# Reading a minibinder's interface with a nucleotidyltransferase

The target is a nucleotidyltransferase from Roseofilum, possibly one domain of the full protein. Its site combines a helical face bearing hydrophobic and acidic side chains with a neighboring strand and loops.

Target sequence: MSSILAHRETIKTYGVRSFGVFGSFQRGEADDESDVDVFVVFEPEQKTFRNFMDLCFFLEDLFGRRINLVTPESLSPHFGNQILQEVEYVCLT

Starting binder, a helical design of 78 residues: NEEEKERKQLEETKKKIKKLVDKIKGETDKKKKEKLIAELIKLMMEVSAKNPGHMKEFRQIFRDLNVSQNEARKALAQ

In silico complex, binder last:
């Protein structure tokens, strides 16, 4: 979480409106092989494949791990609610 | 109607993406592979502009193809 806060201006350059962590990292259950699960809401005009991929690459470099980046558009009707309840949001402002 | 026409065009572009993925898997020439990856990304950007829900799936395709981060960054910068 603190690494994300330290880079919040960079994260905002990719058009990110909201940023949160969920899954094993949010629960404190991650091991050395765990992916980092993040939930991202882009600004409407910044919701592009370029921004999505650039953010993924930046986070991979930052965490040194594989990133599972989830957006509202990729949430399933069956499991999306569980993710939204679990997400711990970071203040980007 | 325009909605049906757009749906058909989207499905055709998705089929082109699938064909390109298969072509890249079989390509051994580095230069030709780079060109195919650049074409693939162009189509993915086109689909994602209309349907953002596909972006995660498209990223997984790059992982399945073993496209390096540097190769992908280069293609996206075009």
């Amino acid at each position: 979480m603190s690494s994300i806060l330290a880079h919040r201006e960079t994260i905002k350059t990719y058009g990110v409106r909201s940023f949160g962590v969920f899954g094993s990292f949010q629960r404190g259950e991650a091991d050395d092989e765990s992916d980092v699960d993040v939930f991202v809401v882009f600004e409407p005009e910044q919701k592009t494949f370029r921004n999505f991929m650039d953010l993924c690459f930046f986070l991979e470099d930052l965490f040194g791990r594989r990133i599972n980046l989830v957006t509202p558009e990729s949430l399933s009707p069956h499991f999306g609610n569980q993710i939204l309840q679990e997400v711990e949001y970071v203040c980007l402002t | 109607n325009e909605e049906e026409k757009e749906r058909k065009q989207l499905e055709e572009t998705k089929k082109k993406i699938k064909k390109l993925v298969d072509k890249i898997k079989g390509e051994t020439d580095k230069k030709k592979k780079e060109k195919l990856i650049a074409e693939l990304i162009k189509l993915m950007m086109e689909v994602s502009a209309k349907n953002p829900g596909h972006m995660k799936e498209f990223r997984q395709i790059f992982r399945d193809l073993n496209v390096s981060q540097n190769e992908a960054r280069k293609a996206l910068a075009q």

All structures here are modeled, so every effect on binding is a prediction rather than a measurement. Each step makes substitutions in the parent sequence, meaning the best design so far, and is compared with it.

## G53→Y/R63→K/R73→L

What happens when these three binder positions change together? Predicted affinity is far lower, and the model cannot place the binder reliably. In the parent sequence, G53 grazes target E73 and S74, R63 pairs with target E60, and R73 pairs with target D61. Leucine cannot form a salt bridge and tyrosine needs much more room than glycine, but no single cause is isolated.

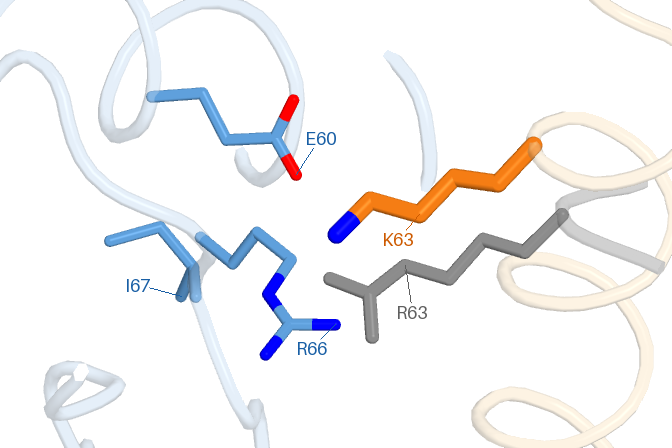
Binder R63→K near target E60, R66 and I67, with the old side chain gray, the new one orange and target residues blue. Only one of the repeated predictions is pictured each time, with dashes for its possible hydrogen bonds; the text counts only contacts that most of the models share.

## K56→M/Q69→F

How do two nonpolar replacements fare? They are predicted to diminish binding, and leave the pose uncertain. Binder K56 hydrogen-bonds to target N68, while binder Q69 rests on target F57 and hydrogen-bonds to E60. Neither new side chain can donate such a bond, which may contribute.

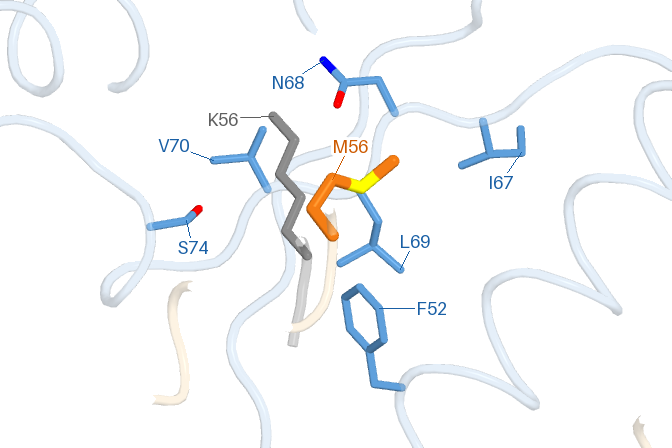
Binder K56→M near target F52, I67, N68, L69, V70 and S74.

## M55→F/Q69→R/R73→K

What does this trio do? Predicted affinity is about the same, so the parent sequence stays. Binder F55 adds target K47 and T48 to methionine's contacts with F49 and F52, and binder R69 forms salt bridges to target E60 and D61. However, binder K73 lacks arginine's bridge to D61, and binder L76 loses its backbone hydrogen bond to target R50. Gains and losses may cancel.

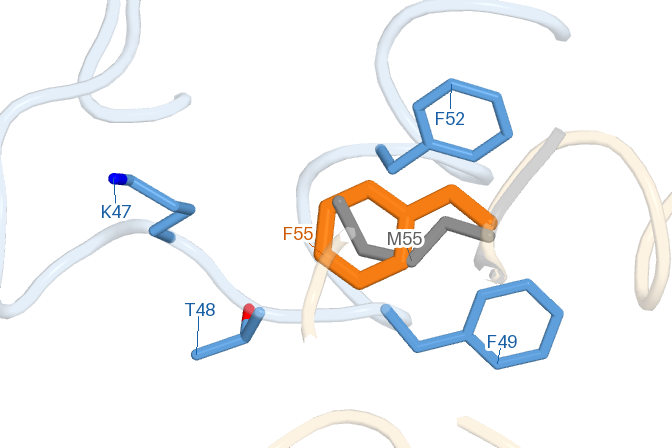
Binder M55→F beside target K47, T48, F49 and F52.

## R63→I/L76→Y

What about isoleucine at 63 and tyrosine at 76? Predicted affinity is lower, with no dependable pose. Isoleucine cannot reproduce binder R63's salt bridge to target E60 or its hydrogen bond to the I67 backbone. Tyrosine may also fit poorly where binder L76 meets target M53.

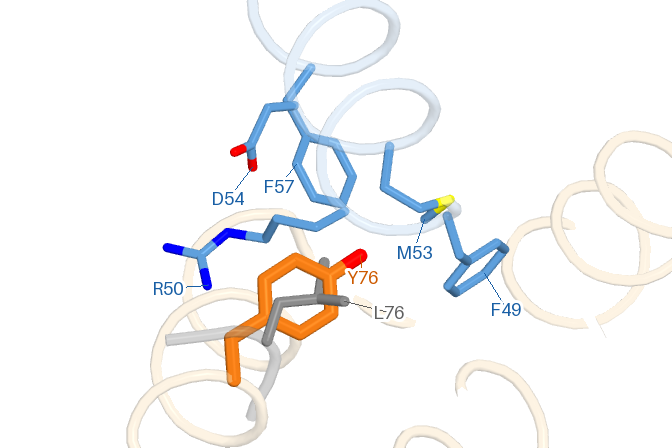
Binder L76→Y near target F49, R50, M53, D54 and F57.

## K56→F/R59→L

Can the binder trade two positive charges for hydrophobic groups? The pair is predicted to boost binding and enters the parent sequence. Binder F56 exchanges a hydrogen bond to target N68 for packing against N68, L69 and V70. Binder L59 keeps arginine's contacts with target F52, M53 and C56 but gives up its bonds to E60 and the I67 backbone. Binder R63 still engages both and now bonds to N68 too. Burying more nonpolar surface plausibly helps, though the two substitutions share the credit.

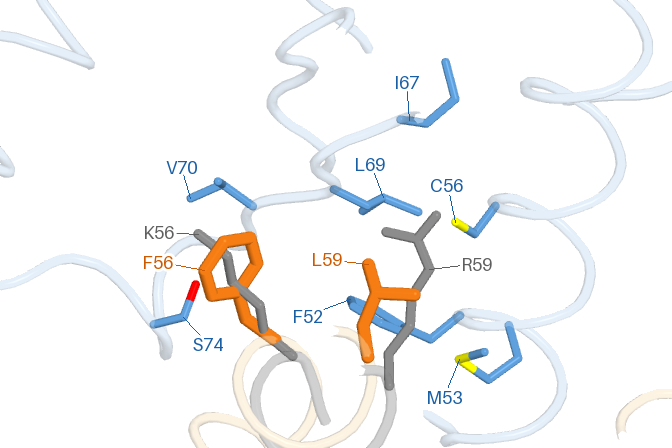
Binder R59→L and K56→F with target F52, M53, C56, I67, L69, V70 and S74.

## F58→V/L59→I/Q69→L

Are these aliphatic replacements tolerated? Predicted affinity is much lower, and no convincing complex emerges. Valine may fall short of target F49, which binder F58 touches, and leucine cannot keep binder Q69's hydrogen bond to target E60. Valine and isoleucine also branch near the backbone, which tends to suit helices less well.

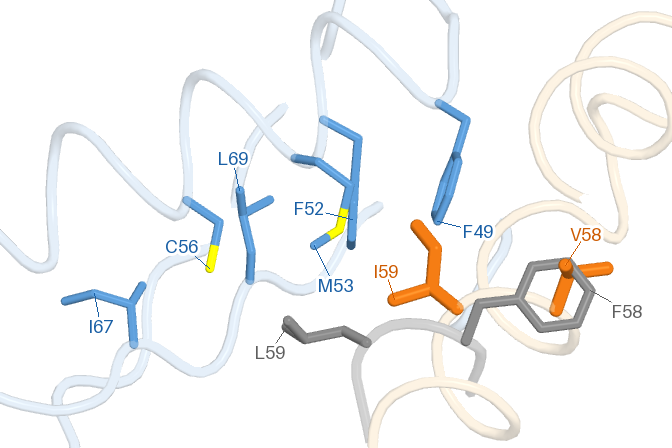
Binder L59→I and F58→V, laid onto the earlier design's pose, with target F49, F52, M53, C56, I67 and L69.

## F56→M/R63→F

What if phenylalanine leaves position 56 and appears at 63? This is predicted to diminish binding sharply. Binder M56 touches target F52, L69 and S74, losing N68 and V70. Binder F63 finds target M53, C56 and F57 but forfeits arginine's bonds to E60, I67 and N68. Binder P52 and F58 also lose contacts, and the new packing seems a poor exchange.

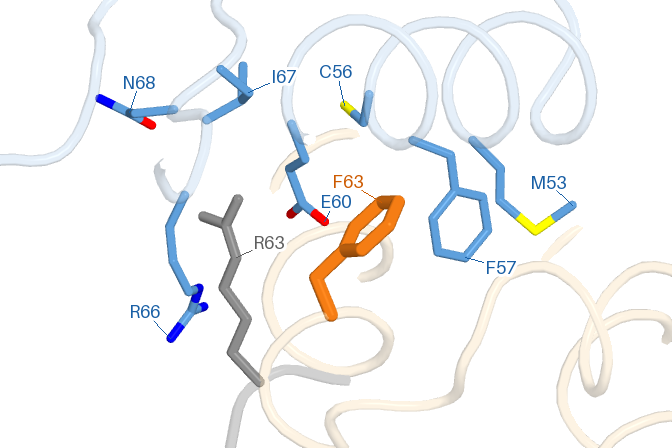
Binder R63→F with target M53, C56, F57, E60, R66, I67 and N68.

## M55→F/L59→M/Q69→R

How does this combination compare? Predicted affinity is lower, and the binder shifts. Binder F55 now meets target K47 and T48 instead of F49 and F52, while binder M59 retains only F52 of leucine's partners. Binder R69 pairs with target D61, but that apparently cannot offset the thinner hydrophobic packing.

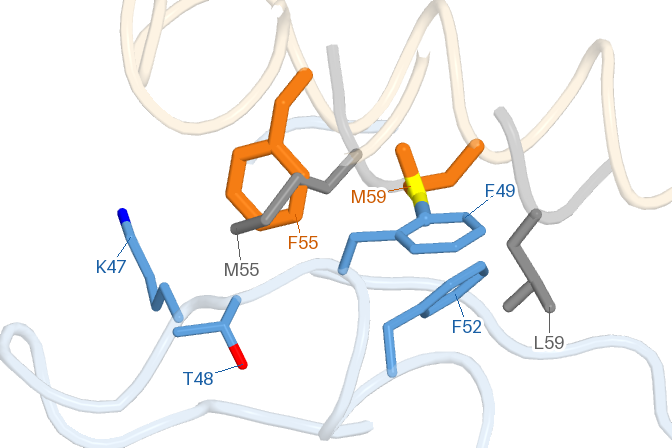
Binder L59→M and M55→F with target K47, T48, F49 and F52, the old binder laid onto the new pose.

## S48→N/F62→Y/L76→I

Do chemically similar replacements matter? Together these are predicted to diminish binding. Binder N48 still touches target F49, but binder Y62 and I76 both leave that ring, keeping target M53 and picking up F57 and R50, respectively. Binder R73 also loses its bridge to target D61. Reduced coverage of F49 is one possible explanation.

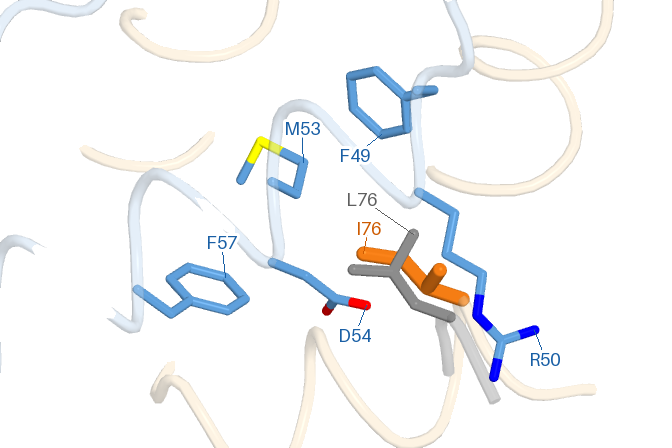
Binder L76→I near target F49, R50, M53, D54 and F57.

## Q69→R

What does this arginine do alone? Predicted affinity is essentially unchanged, and the substitution is set aside. Binder R69 keeps the packing on target F57, hydrogen-bonds to its backbone and forms salt bridges with E60 and D61. Exposed charges compete with water, which may explain why these attractive contacts yield no clear gain.

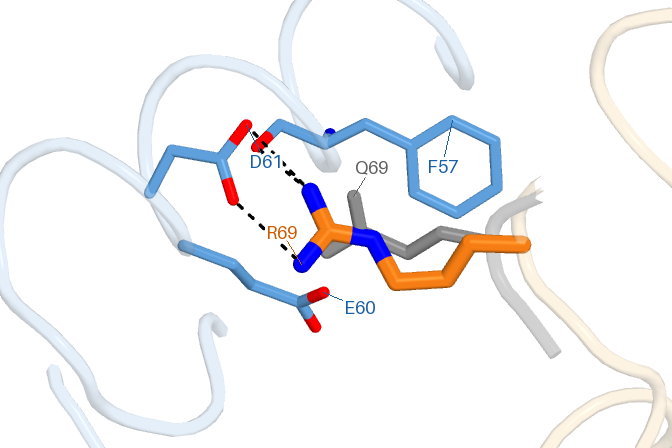
Binder Q69→R beside target F57, E60 and D61.

## I37→V

Does trimming a side chain in the binder's second helix register? Predicted affinity holds about level, so the parent sequence stands. Neither residue touches the target consistently. Binder F62 loses contact with target F49, at no evident cost.

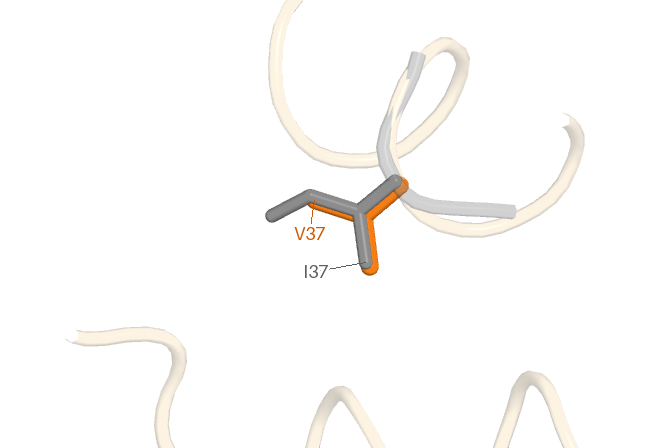
Binder I37→V, with no target residue close enough to draw.

## M44→Q/F56→W/Q69→H

What follows from glutamine, tryptophan and histidine here? Predicted affinity is far lower. Binder Q44 still meets target F49, but sets a polar amide against the ring. Binder W56 touches target F52 and L69 while losing N68 and V70. Either change might outweigh binder H69's hydrogen bonds to target E60 and D61, though none is tested alone.

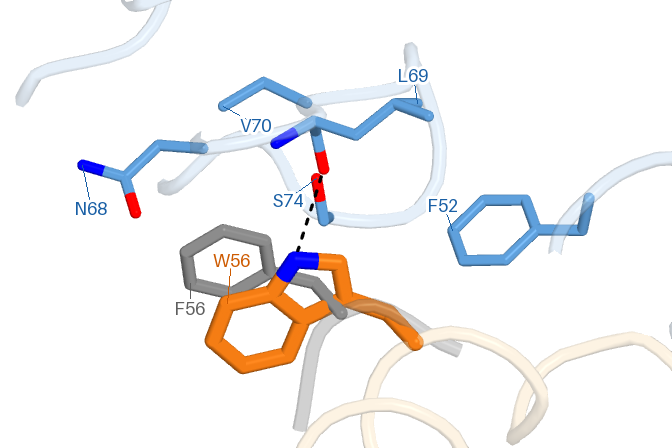
Binder F56→W with target F52, N68, L69, V70 and S74.

## G53→N

Can asparagine stand in for this glycine? It is predicted to diminish binding greatly, and the model no longer settles on a pose. Binder G53 only brushes target E73 and S74, so lost contacts hardly explain the result. Asparagine's short polar side chain may be awkward at this spot in the third helix.

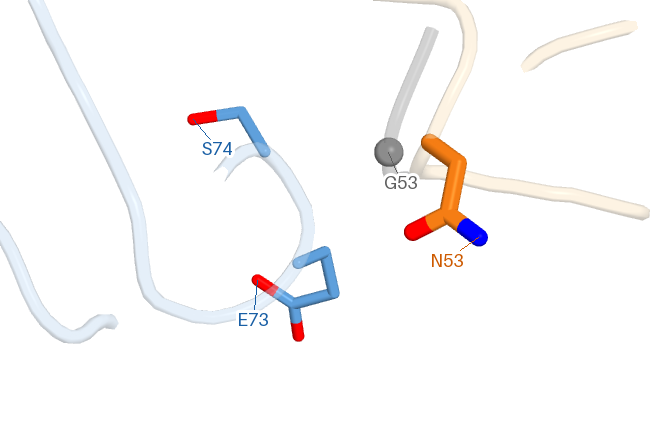
Binder G53→N near target E73 and S74.

## F62→Y/Q69→V

How does tyrosine at 62 do alongside valine at 69? Predicted affinity is much lower, and the binder's placement is unresolved. Tyrosine adds a hydroxyl where binder F62 meets the nonpolar target residues F49 and M53. Valine removes binder Q69's hydrogen bond to target E60. Either could be responsible.

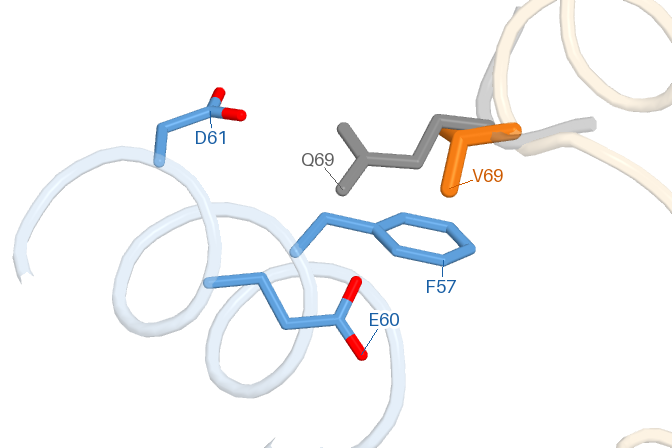
Binder Q69→V, laid onto the earlier design's pose, with target F57, E60 and D61.

## L59→Y/Q60→N/R63→Q

What comes of reworking the middle of the third helix? The set is predicted to diminish binding. Binder Y59 keeps leucine's partners and adds target F57 and a hydrogen bond to E60, while binder N60 remains peripheral. Binder Q63 also bonds to E60, but lacks arginine's charge and its links to target I67 and N68, a plausible source of the decline.

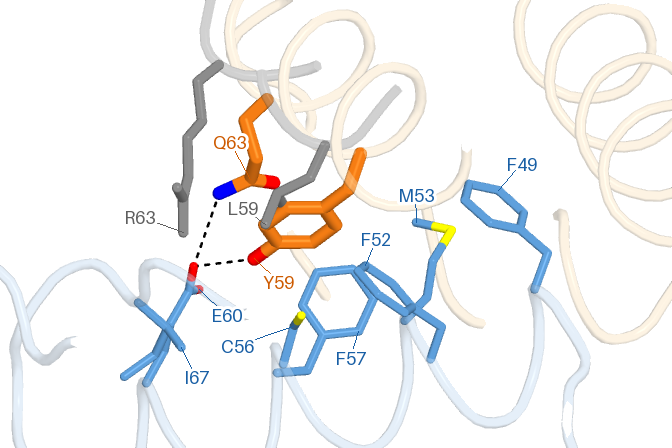
Binder L59→Y and R63→Q with target F49, F52, M53, C56, F57, E60 and I67.

## K14→L/G53→Q/Q69→R

What is the effect of changes spread over three helices? Predicted affinity is higher, and all three join the parent sequence. Binder Q53 packs against target E73, binder R69 lies on target F57 and pairs with D61, and binder L14 has no lasting target contact. Since Q69→R alone makes little difference, the other substitutions or the combination probably matter. Glutamine is longer than asparagine and more comfortable in helices, which might explain their contrast at position 53.

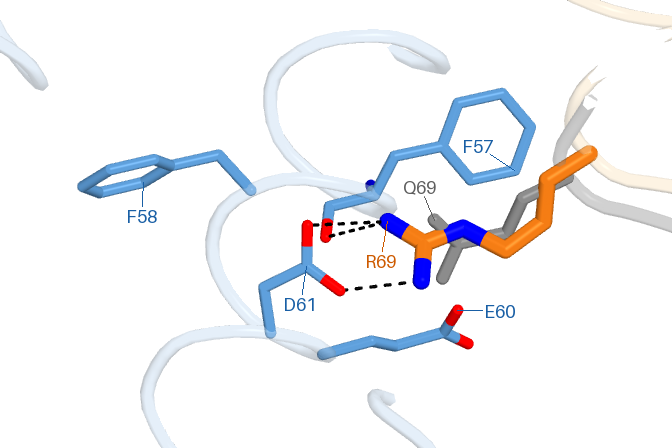
Binder Q69→R with target F57, F58, E60 and D61.

## A72→I

What does a larger side chain do at 72? It is predicted to boost binding and is carried forward. Binder A72 touches only target F57, whereas isoleucine also reaches M53. With nothing else substituted, fuller packing against this hydrophobic patch is the likely reason.

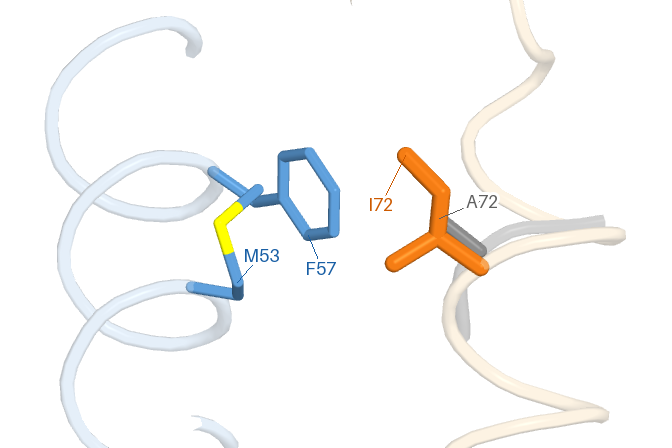
Binder A72→I beside target M53 and F57.

## T28→K/F62→L/A75→G

How does the design respond to this mixed set? Predicted affinity is higher, making it the parent sequence. Binder L62 keeps target F49 but no longer reaches M53, and binder K28 and G75 have no regular partners on the target. The contacts do not explain the gain.

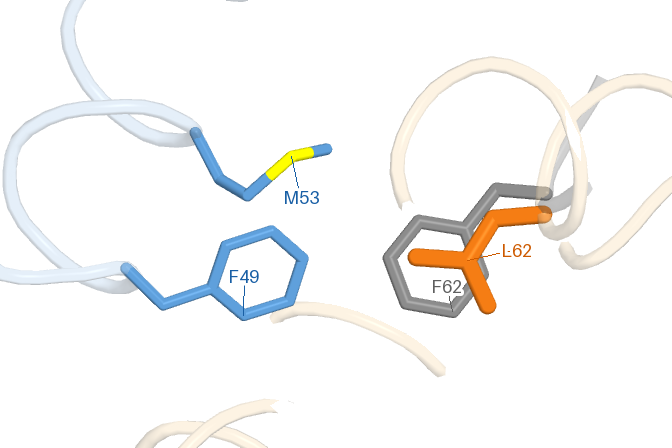
Binder F62→L near target F49 and M53.

## N1→S/E57→A/L59→R

What if arginine returns to 59, with two other changes? Predicted affinity barely moves, and none is adopted. Binder S1 and A57 make no persistent target contact. Binder R59 keeps the hydrophobic packing and regains its bonds to target E60 and the I67 backbone, but binder F56 and R63 both lose target N68. The trade appears even.

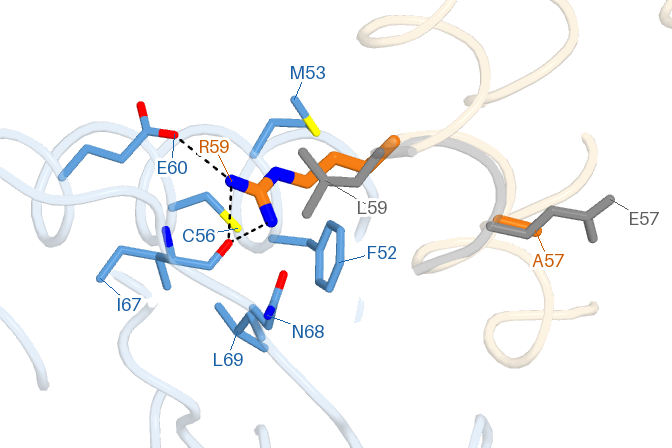
Binder L59→R and E57→A with target F52, M53, C56, E60, I67, N68 and L69.

## The resulting design and its lessons

The best design carries K14→L/T28→K/G53→Q/K56→F/R59→L/F62→L/Q69→R/A72→I/A75→G. Its predicted affinity is far higher than the starting binder's, and its interface is modeled with confidence.

Final sequence: NEEEKERKQLEETLKKIKKLVDKIKGEKDKKKKEKLIAELIKLMMEVSAKNPQHMFEFLQILRDLNVSRNEIRKGLAQ

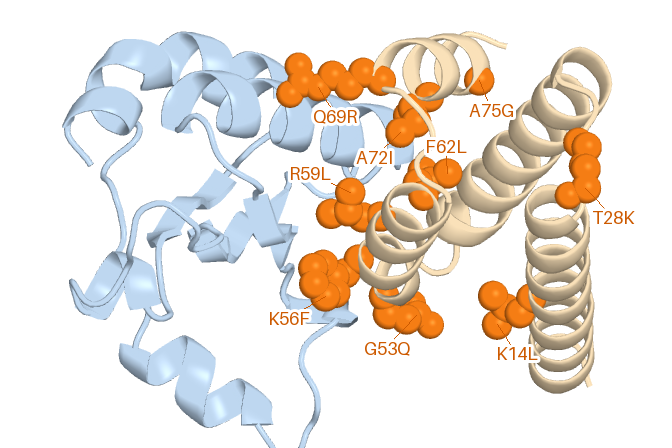
The final complex, with the target pale blue, the binder pale orange and side chains that differ from the start as orange spheres.

The predictions favor broad, mostly nonpolar coverage of the target's helical face. Binder M44, M45, S48, M55, F58, L62 and L76 surround target F49, and binder I72 spans target M53 and F57, the one gain traced to a single substitution. Binder position 59 covers target F52, M53 and C56 with leucine or arginine, while phenylalanine at 56 lies along target N68 and L69.

Around that core, the predictions favor arginine at binder 63, linking target E60 to the strand at I67 and N68. Glutamine or arginine suits binder 69 near the target's acidic residues, and binder P52 and Q53 meet target E73.

The clearest thing to avoid is asparagine at binder 53. Designs that replace R63, make position 69 nonpolar, put tyrosine at 62 or exchange F56 for methionine or tryptophan also have lower predicted affinity, though those warnings come from combined substitutions.